User: The target is large ribosomal subunit protein uL11, from Eukaryota: MHQHETSRTIEVVPSASALIIKALKEPPRDRKKQKNIKHNGSVPFDEIVNIARQMRHRSLARELSGTIKEILGTAQSVGCSVDGRHPHDIIDDINSGAIECPAS

The starting antibody Fv, numbered sequentially along each chain, is: VH: EVQLVQSGAEVKKPGSSVKVSCKASGYTFTDPANSWVRQAPGQGLEWMGVIITIKGRTNYAQKFQGRVTITADESTSTAYMELSSLRSEDTAVYYCARRDVKKGQSPVYWGQGTLVTVSS VL: NFMLTQPHSVSESPGKTVTISCTRSSGSIDSGLVQWYQQRPGSAPTTVIYENTKRPSGVPDRFSGSIDSSSNSASLTISGLKTEDEADYYCQSSAISYPQYVFGGGTKLTVL

Predicted structure:
């Protein structure tokens, strides 16, 4: 038994990519083997909104819709889809007004 | 205030096509999406499709895929909806709808509607 | 895709308050924004509420919109009801998986 353990609990604030990967329910990444692996899963849009709300305080966007687009950008970098669609198509739809997403 | 002015009513025979226009005026626009919605007599609103004019990308309701073509002319701020192979069930008022998406705080604006009657 | 369900009709007396519900069948009502349209007979729809709660210029403050996440629904509330409020009312939201407007079936408001 180790006699010393730190009493300090480090609060780890998850990155957007970590939250997206958790939402995909994929295994934890192997740093060396998984760095270039694209995730083929799909995240529900509801979960993108949830992640955006969790990360709102770290976003420079003025409104939640801007944070949502940031999370969609991260999903694109991770290589996953959102409701079976490419994230950049959803961003274009939001920017054009073809769909409405939460502003707050 | 945004104004959407549509072309006039049309009477068509089954099997023909109709092209309805929708001209936007009244404000500085970004090139937002233009949606088309129809309403058969006594019925609710039915979305037909959209064009995103900056990208020229279209999305059509599955029901109309292959029969509807939505286009836009940015130089005249006009969108068009063409519906082919008309049937009596296509008798409806056809509306264009769009919003000014700058800053994401615009209501949807509606055209006055265009009655298309399909009869033998 | 999802559906938006509205009552077919509601009625209420002048001066009273009416609420029209709009329930989303799948996915969260909070994942999008809800618009409400008023349509008088023979006229185009006009927006009375957008982005869940906002009123366009010229719409009286007796029109209000709300969201109830627990029932997965939106509501349009009209207080101080007037005879000119007699119309069809539609809720609308967007589908993300195939981008489109999704409309409720409409509610006929009668002012008795």
């Amino acid at each position: 038994m180790h006699q010393h353990e730190t009493s300090r609990t480090i609060e780890v604030v998850p990155s957007a990519s970590a939250l997206i990967i958790k939402a995909l329910k994929e295994p934890p990444r192997d740093r060396k083997k998984q760095k270039n692996i694209k995730h083929n899963g799909s995240v529900p849009f509801d979960e993108i909104v949830n992640i955006a709300r969790q990360m709102r305080h770290r976003s420079l966007a003025r409104e939640l819709s801007g944070t949502i687009k940031e999370i969609l950008g991260t999903a694109q970098s991770v290589g996953c889809s959102v409701d079976g669609r490419h994230p950049h198509d959803i961003i274009d739809d939001i920017n054009s007004g073809a769909i409405e997403c939460p502003a707050s | 205030e945004v104004q959407l002015v549509q072309s006039g009513a049309e009477v068509k025979k089954p099997g023909s096509s109709v092209k309805v226009s929708c001209k936007a005026s009244g404000y500085t626009f970004t090139d937002p999406a233009n949606s088309w919605v129809r309403q058969a007599p006594g019925q609710g609103l039915e979305w037909m499709g959209v064009i995103i004019t900056i990208k020229g990308r279209t999305n059509y309701a599955q029901k109309f895929q292959g029969r509807v073509t939505i286009t836009a002319d940015e130089s005249t701020s006009t969108a068009y909806m063409e519906l082919s192979s008309l049937r009596s069930e296509d008798t409806a008022v056809y509306y264009c709808a769009r919003r000014d998406v700058k800053k994401g705080q615009s209501p949807v604006y509606w055209g006055q509607g265009t009655l298309v009657t399909v009869s033998s | 895709n999802f559906m938006l369900t509205q009552p077919h009709s509601v009625s209420e007396s002048p001066g009273k308050t009416v609420t029209i519900s709009c329930t989303r069948s799948s996915g969260s009502i909070d994942s999008g924004l809800v618009q409400w349209y008023q349509q008088r007979p023979g006229s185009a729809p006009t927006t009375v509420i957008y982005e869940n709660t906002k009123r366009p210029s010229g719409v009286p403050d007796r029109f209000s919109g709300s969201i109830d996440s627990s029932s997965n629904s939106a509501s349009l509330t009209i207080s101080g009801l007037k005879t000119e409020d007699e119309a069809d009312y539609y809720c609308q939201s967007s589908a993300i998986s195939y981008p489109q407007y999704v409309f409720g079936g409409g509610t006929k408001l009668t002012v008795l």

All structures and binding effects here are computed, not measured.

Light-chain Q100, in CDR-L3, has no stable target contact. Does Q100W improve binding?

Model: No, predicted binding is on a par. Tryptophan finds no lasting contact either, which may explain the tie. The starting design remains the parent, the best so far.

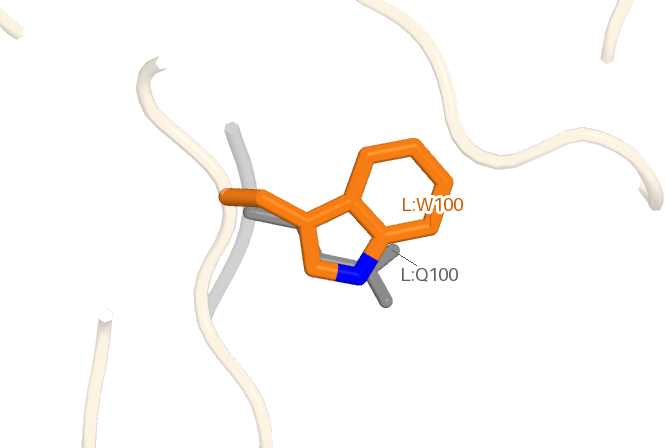
Light-chain Q100W, old side chain gray and new orange, with no target residue (blue in other close-ups) near enough to draw. The close-ups each come from a single predicted structure, whose polar contacts are dashed; some don't hold up in repeat predictions, and the text doesn't count them.

User: Heavy-chain A33, in CDR-H1, lies against target S96 and A98, with a backbone hydrogen bond to S96. Is A33V better, worse or equivalent?

Model: It is a better predicted binder and becomes the parent. Valine only grazes target G97 and A98, but the pose shifts: heavy-chain R99 hydrogen-bonds to the target G97 backbone, and light-chain S97 to target D83. The benefit may come from this repositioning, although other contacts are lost.

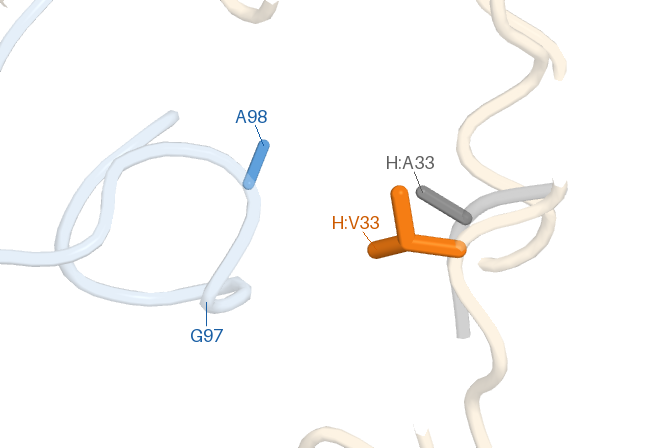
Heavy-chain A33V beside target G97 and A98.

User: In CDR-L1, light-chain S28 hydrogen-bonds through its backbone to target D46, while G32 has no stable contact. Do S28R and G32L compromise recognition?

Model: No, predicted recognition improves, and both carry forward. Arginine keeps the bond and rests against target D46, while leucine meets target F45. Light-chain S31 also gains packing with target F45 and V49. Covering this hydrophobic patch plausibly helps, though neither substitution is tested alone.

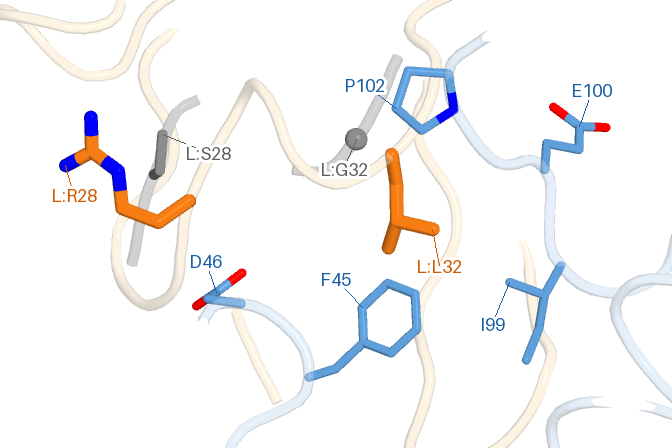
Light-chain S28R and G32L with target F45, D46 and I99.

User: Heavy-chain V101 touches target S96 and G97. Light-chain S31 touches target F45 and V49 and hydrogen-bonds to D46. How do V101T and S31Y alter recognition?

Model: Predicted recognition worsens greatly, so the parent stays. Threonine keeps valine's contacts and adds a bond to the target S96 backbone. Tyrosine spreads across target D46, V49, N50 and R53, losing the D46 bond and F45 contact. It may be too bulky, but either substitution could contribute.

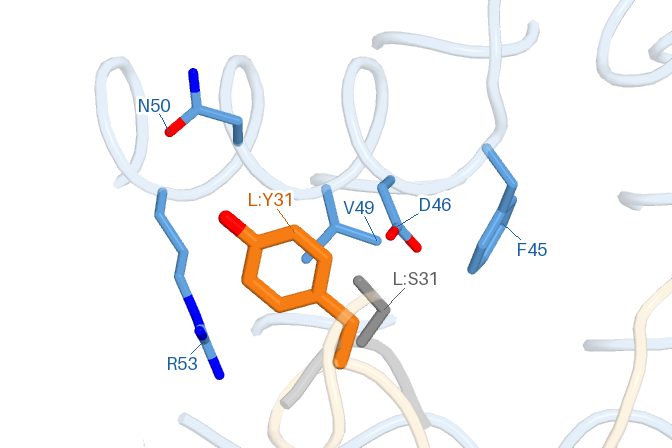
Light-chain S31Y with target F45, D46, V49, N50 and R53.

User: Light-chain G27 grazes target D46, and light-chain D30 bonds through its backbone to target R53. Do G27R and D30P weaken the hold?

Model: Yes, the predicted hold is far weaker, and both are dropped. No reliable pose emerges, so contacts cannot explain it. Removing a flexible glycine while adding a rigid proline might distort CDR-L1.

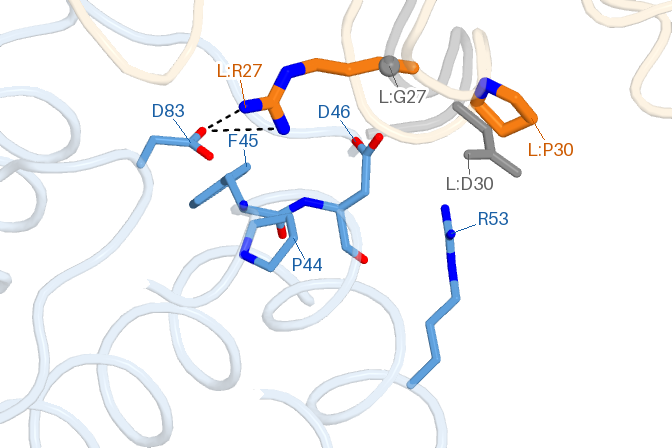
Light-chain G27R and D30P with target F45, D46 and R53.

User: Heavy-chain R57 forms a salt bridge with target D93, and light-chain S94 brushes target A98, I99 and E100. Do R57K and S94N improve on the parent?

Model: No, predicted binding is about level, so the parent stays. Lysine retains the bridge, though near the positive target R85, and asparagine bonds to the target E100 backbone. Conserving the charge probably helps, while lost heavy-chain packing at target S96 may offset the new bond.

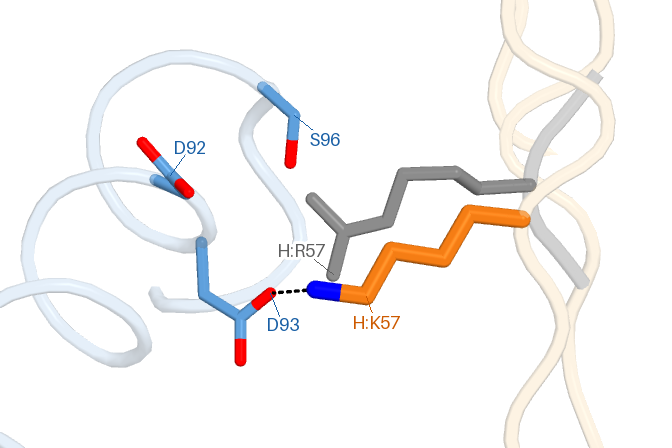
Heavy-chain R57K with target D92, D93 and S96.

User: Light-chain I96 nestles among target F45, I90 and I99, its backbone bonding to R85. Light-chain Y101 hydrogen-bonds to target E100. Is I96F with Y101H better, worse or equivalent?

Model: Equivalent in the prediction, and neither is kept. Phenylalanine retains the hydrophobic partners and reaches target V82, D83 and R85, while histidine only skims target E100. Broader packing may compensate for the lost hydrogen bonds.

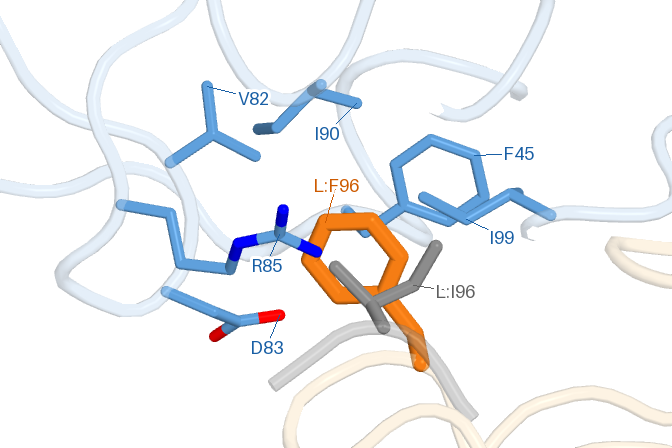
Light-chain I96F among target F45, V82, D83, R85, I90 and I99.

User: Heavy-chain I52, in CDR-H2, rests on target S96 and A98. Does I52Y compromise recognition?

Model: Yes, modelled recognition suffers, and the parent stays. Tyrosine touches only target A98, and heavy-chain K55 and V101 also lose their packing against target S96. The ring seems to fit less well than isoleucine.

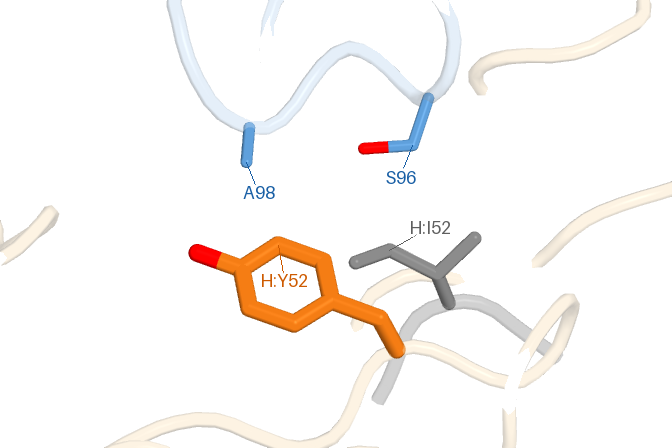
Heavy-chain I52Y beside target S96 and A98.

User: How does heavy-chain I52E, replacing that same contact with target S96 and A98, alter recognition?

Model: Predicted recognition worsens, so isoleucine stays. Glutamate touches target S96 but loses A98, and brings negative charge toward an acidic surface. Together, the two substitutions suggest a preference for a medium-sized nonpolar side chain spanning both residues.

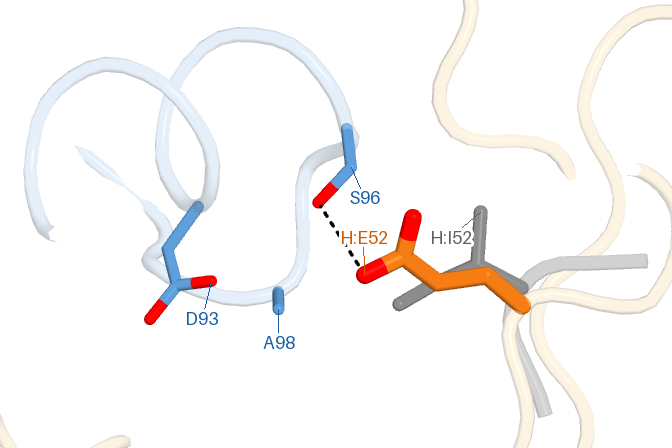
Heavy-chain I52E with target D93, S96 and A98.

User: Heavy-chain R57 pairs with target D93, and light-chain P99 lies against target R85 and D93. Do R57N and P99Q reduce the hold?

Model: Yes, the computed hold is reduced, and neither carries forward. Asparagine makes no lasting contact, and glutamine keeps only target R85. Releasing target D93 is a likely cost, consistent with the earlier tie when lysine preserves the salt bridge.

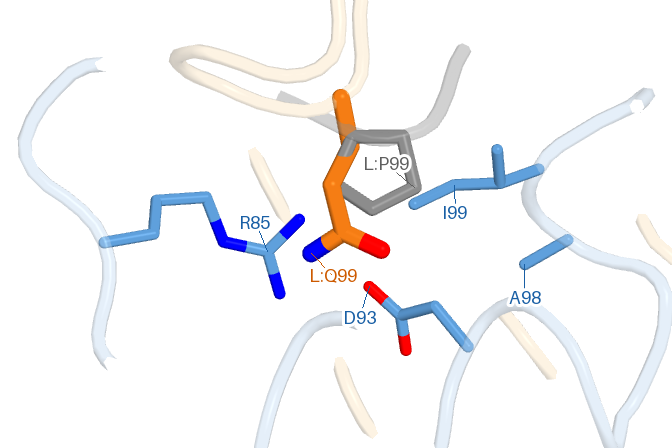
Light-chain P99Q with target R85, D93, A98 and I99.

User: Light-chain L33 lines target E100, C101 and P102, bonding backbone to backbone with E100. Light-chain I96 contacts target F45, I90, I99 and R85. Do L33K and I96Y improve binding?

Model: No, predicted binding declines, and the parent stands. The pose shifts, lysine keeps only target E100, and tyrosine moves to target D46, P102 and R53. Losing hydrophobic packing at both sites probably hurts, though their shares cannot be separated.

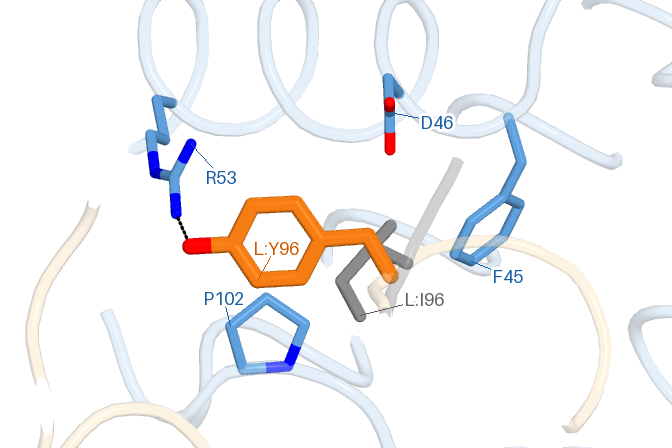
Light-chain I96Y with target F45, D46, R53 and P102.

User: Heavy-chain I52 covers target S96 and A98, and light-chain L33 covers target E100 through P102. Is I52D with L33K better, worse or equivalent?

Model: It is a far worse predicted binder and is discarded. The pose is too uncertain to assign contacts. Placing charges at two nonpolar contact sites plausibly compounds the damage.

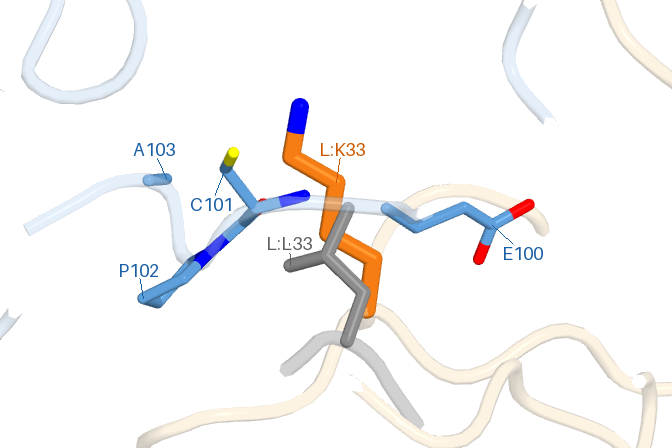
Light-chain L33K with target E100, C101, P102 and A103.

User: Light-chain L32 touches target F45, next to light-chain L33 on target E100 through P102. Do L32N and L33R compromise recognition?

Model: Yes, predicted recognition is compromised, so both leucines stay. Asparagine leaves target F45 and merely brushes I99, E100 and P102. Arginine contacts target E100 and bonds to the C101 backbone, but loses P102 and the E100 backbone pairing. Polar contacts seem a poor exchange for leucine packing here.

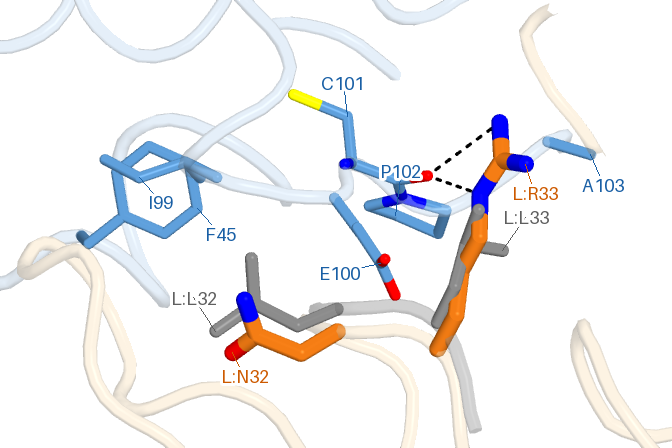
Light-chain L32N and L33R with target F45 and I99 through A103.

User: Light-chain S31 bonds to target D46 and touches V49 and F45, the last shared with light-chain L32. How do S31L and L32F alter recognition?

Model: Modelled recognition worsens sharply, and the parent stays. Phenylalanine still meets target F45, but the new leucine touches target D46 and V49 without a hydrogen bond. CDR-L1 backbone bonds to target D46 and R53 also vanish. As with light-chain S31Y, bulk may displace the loop, though neither substitution is isolated.

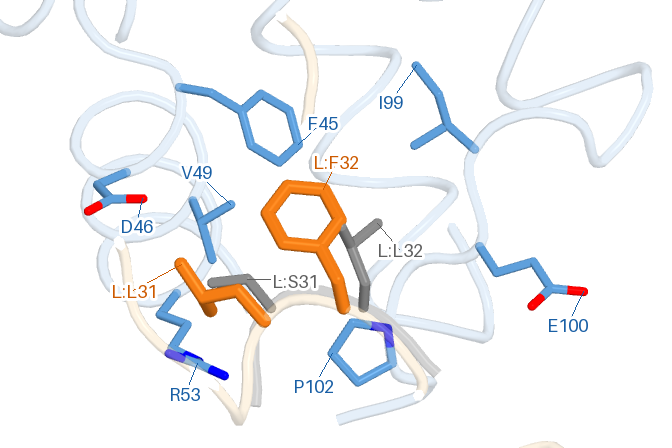
Light-chain S31L and L32F with target F45, D46, V49 and R53.

User: In CDR-L3, light-chain S94 skims target A98, I99 and E100, and light-chain A95 grazes target I99. Do S94F and A95D loosen the hold?

Model: No, the predicted hold becomes firmer, and both are kept. Phenylalanine settles against target I99 and E100, while aspartate has no stable contact. Light-chain L32 also reaches target I99, and heavy-chain R57 bonds to target S96. Added packing may outweigh lost light-chain hydrogen bonds to target E100, but the credit belongs to the pair.

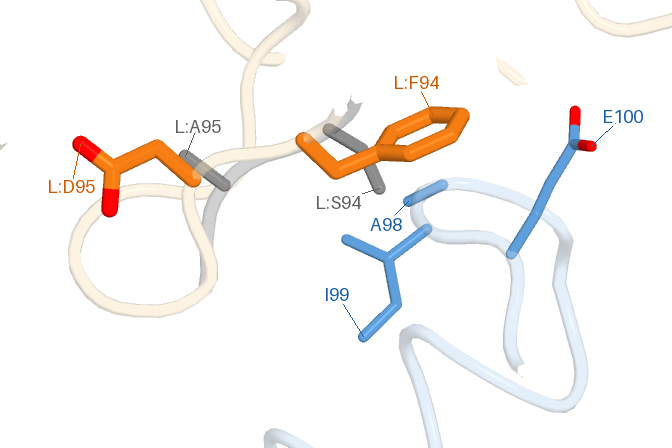
Light-chain S94F and A95D with target A98, I99 and E100.

User: Which design is best overall, and what does this target want?

Model: The best carries heavy-chain A33V and light-chain S28R, G32L, S94F and A95D, and is predicted to bind far better than the start, with a confidently modelled interface.

Its sequence is: VH: EVQLVQSGAEVKKPGSSVKVSCKASGYTFTDPVNSWVRQAPGQGLEWMGVIITIKGRTNYAQKFQGRVTITADESTSTAYMELSSLRSEDTAVYYCARRDVKKGQSPVYWGQGTLVTVSS VL: NFMLTQPHSVSESPGKTVTISCTRSSGRIDSLLVQWYQQRPGSAPTTVIYENTKRPSGVPDRFSGSIDSSSNSASLTISGLKTEDEADYYCQSFDISYPQYVFGGGTKLTVL

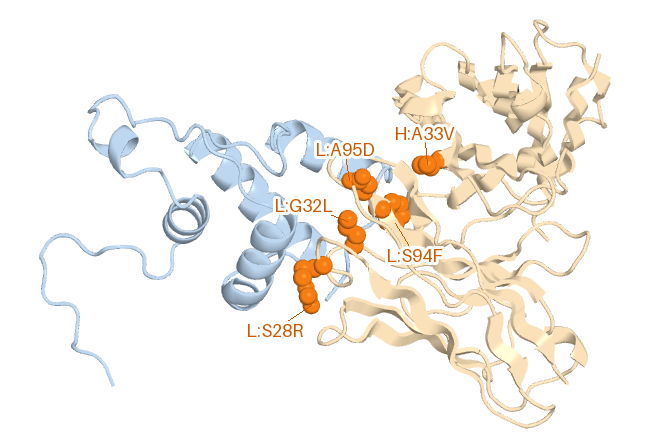
The final complex, target pale blue and binder pale orange, with side chains that differ from the start as orange spheres.

The predictions favor hydrophobic coverage of target F45, I90 and I99 through P102, supplied by light-chain L32, L33, F94 and I96. Phenylalanine also appears tolerated at light-chain 96. Beside that patch, they favor a small hydrogen-bonding residue, light-chain S31, facing target D46, with the CDR-L1 backbone bonding to target D46 and R53.

On the heavy chain, they favor valine at 33, isoleucine at 52 against target S96 and A98, and a positive residue at 57 for target D93. Heavy-chain R99 forms a salt bridge with target E100 but is never varied.

The predictions argue against tyrosine or acidic residues at heavy-chain 52. On the less certain evidence of paired substitutions, they also disfavor losing the contacts with target D93 and, in the light chain, bulk at 31, asparagine at 32, positive charge at 33, tyrosine at 96, and G27R with D30P.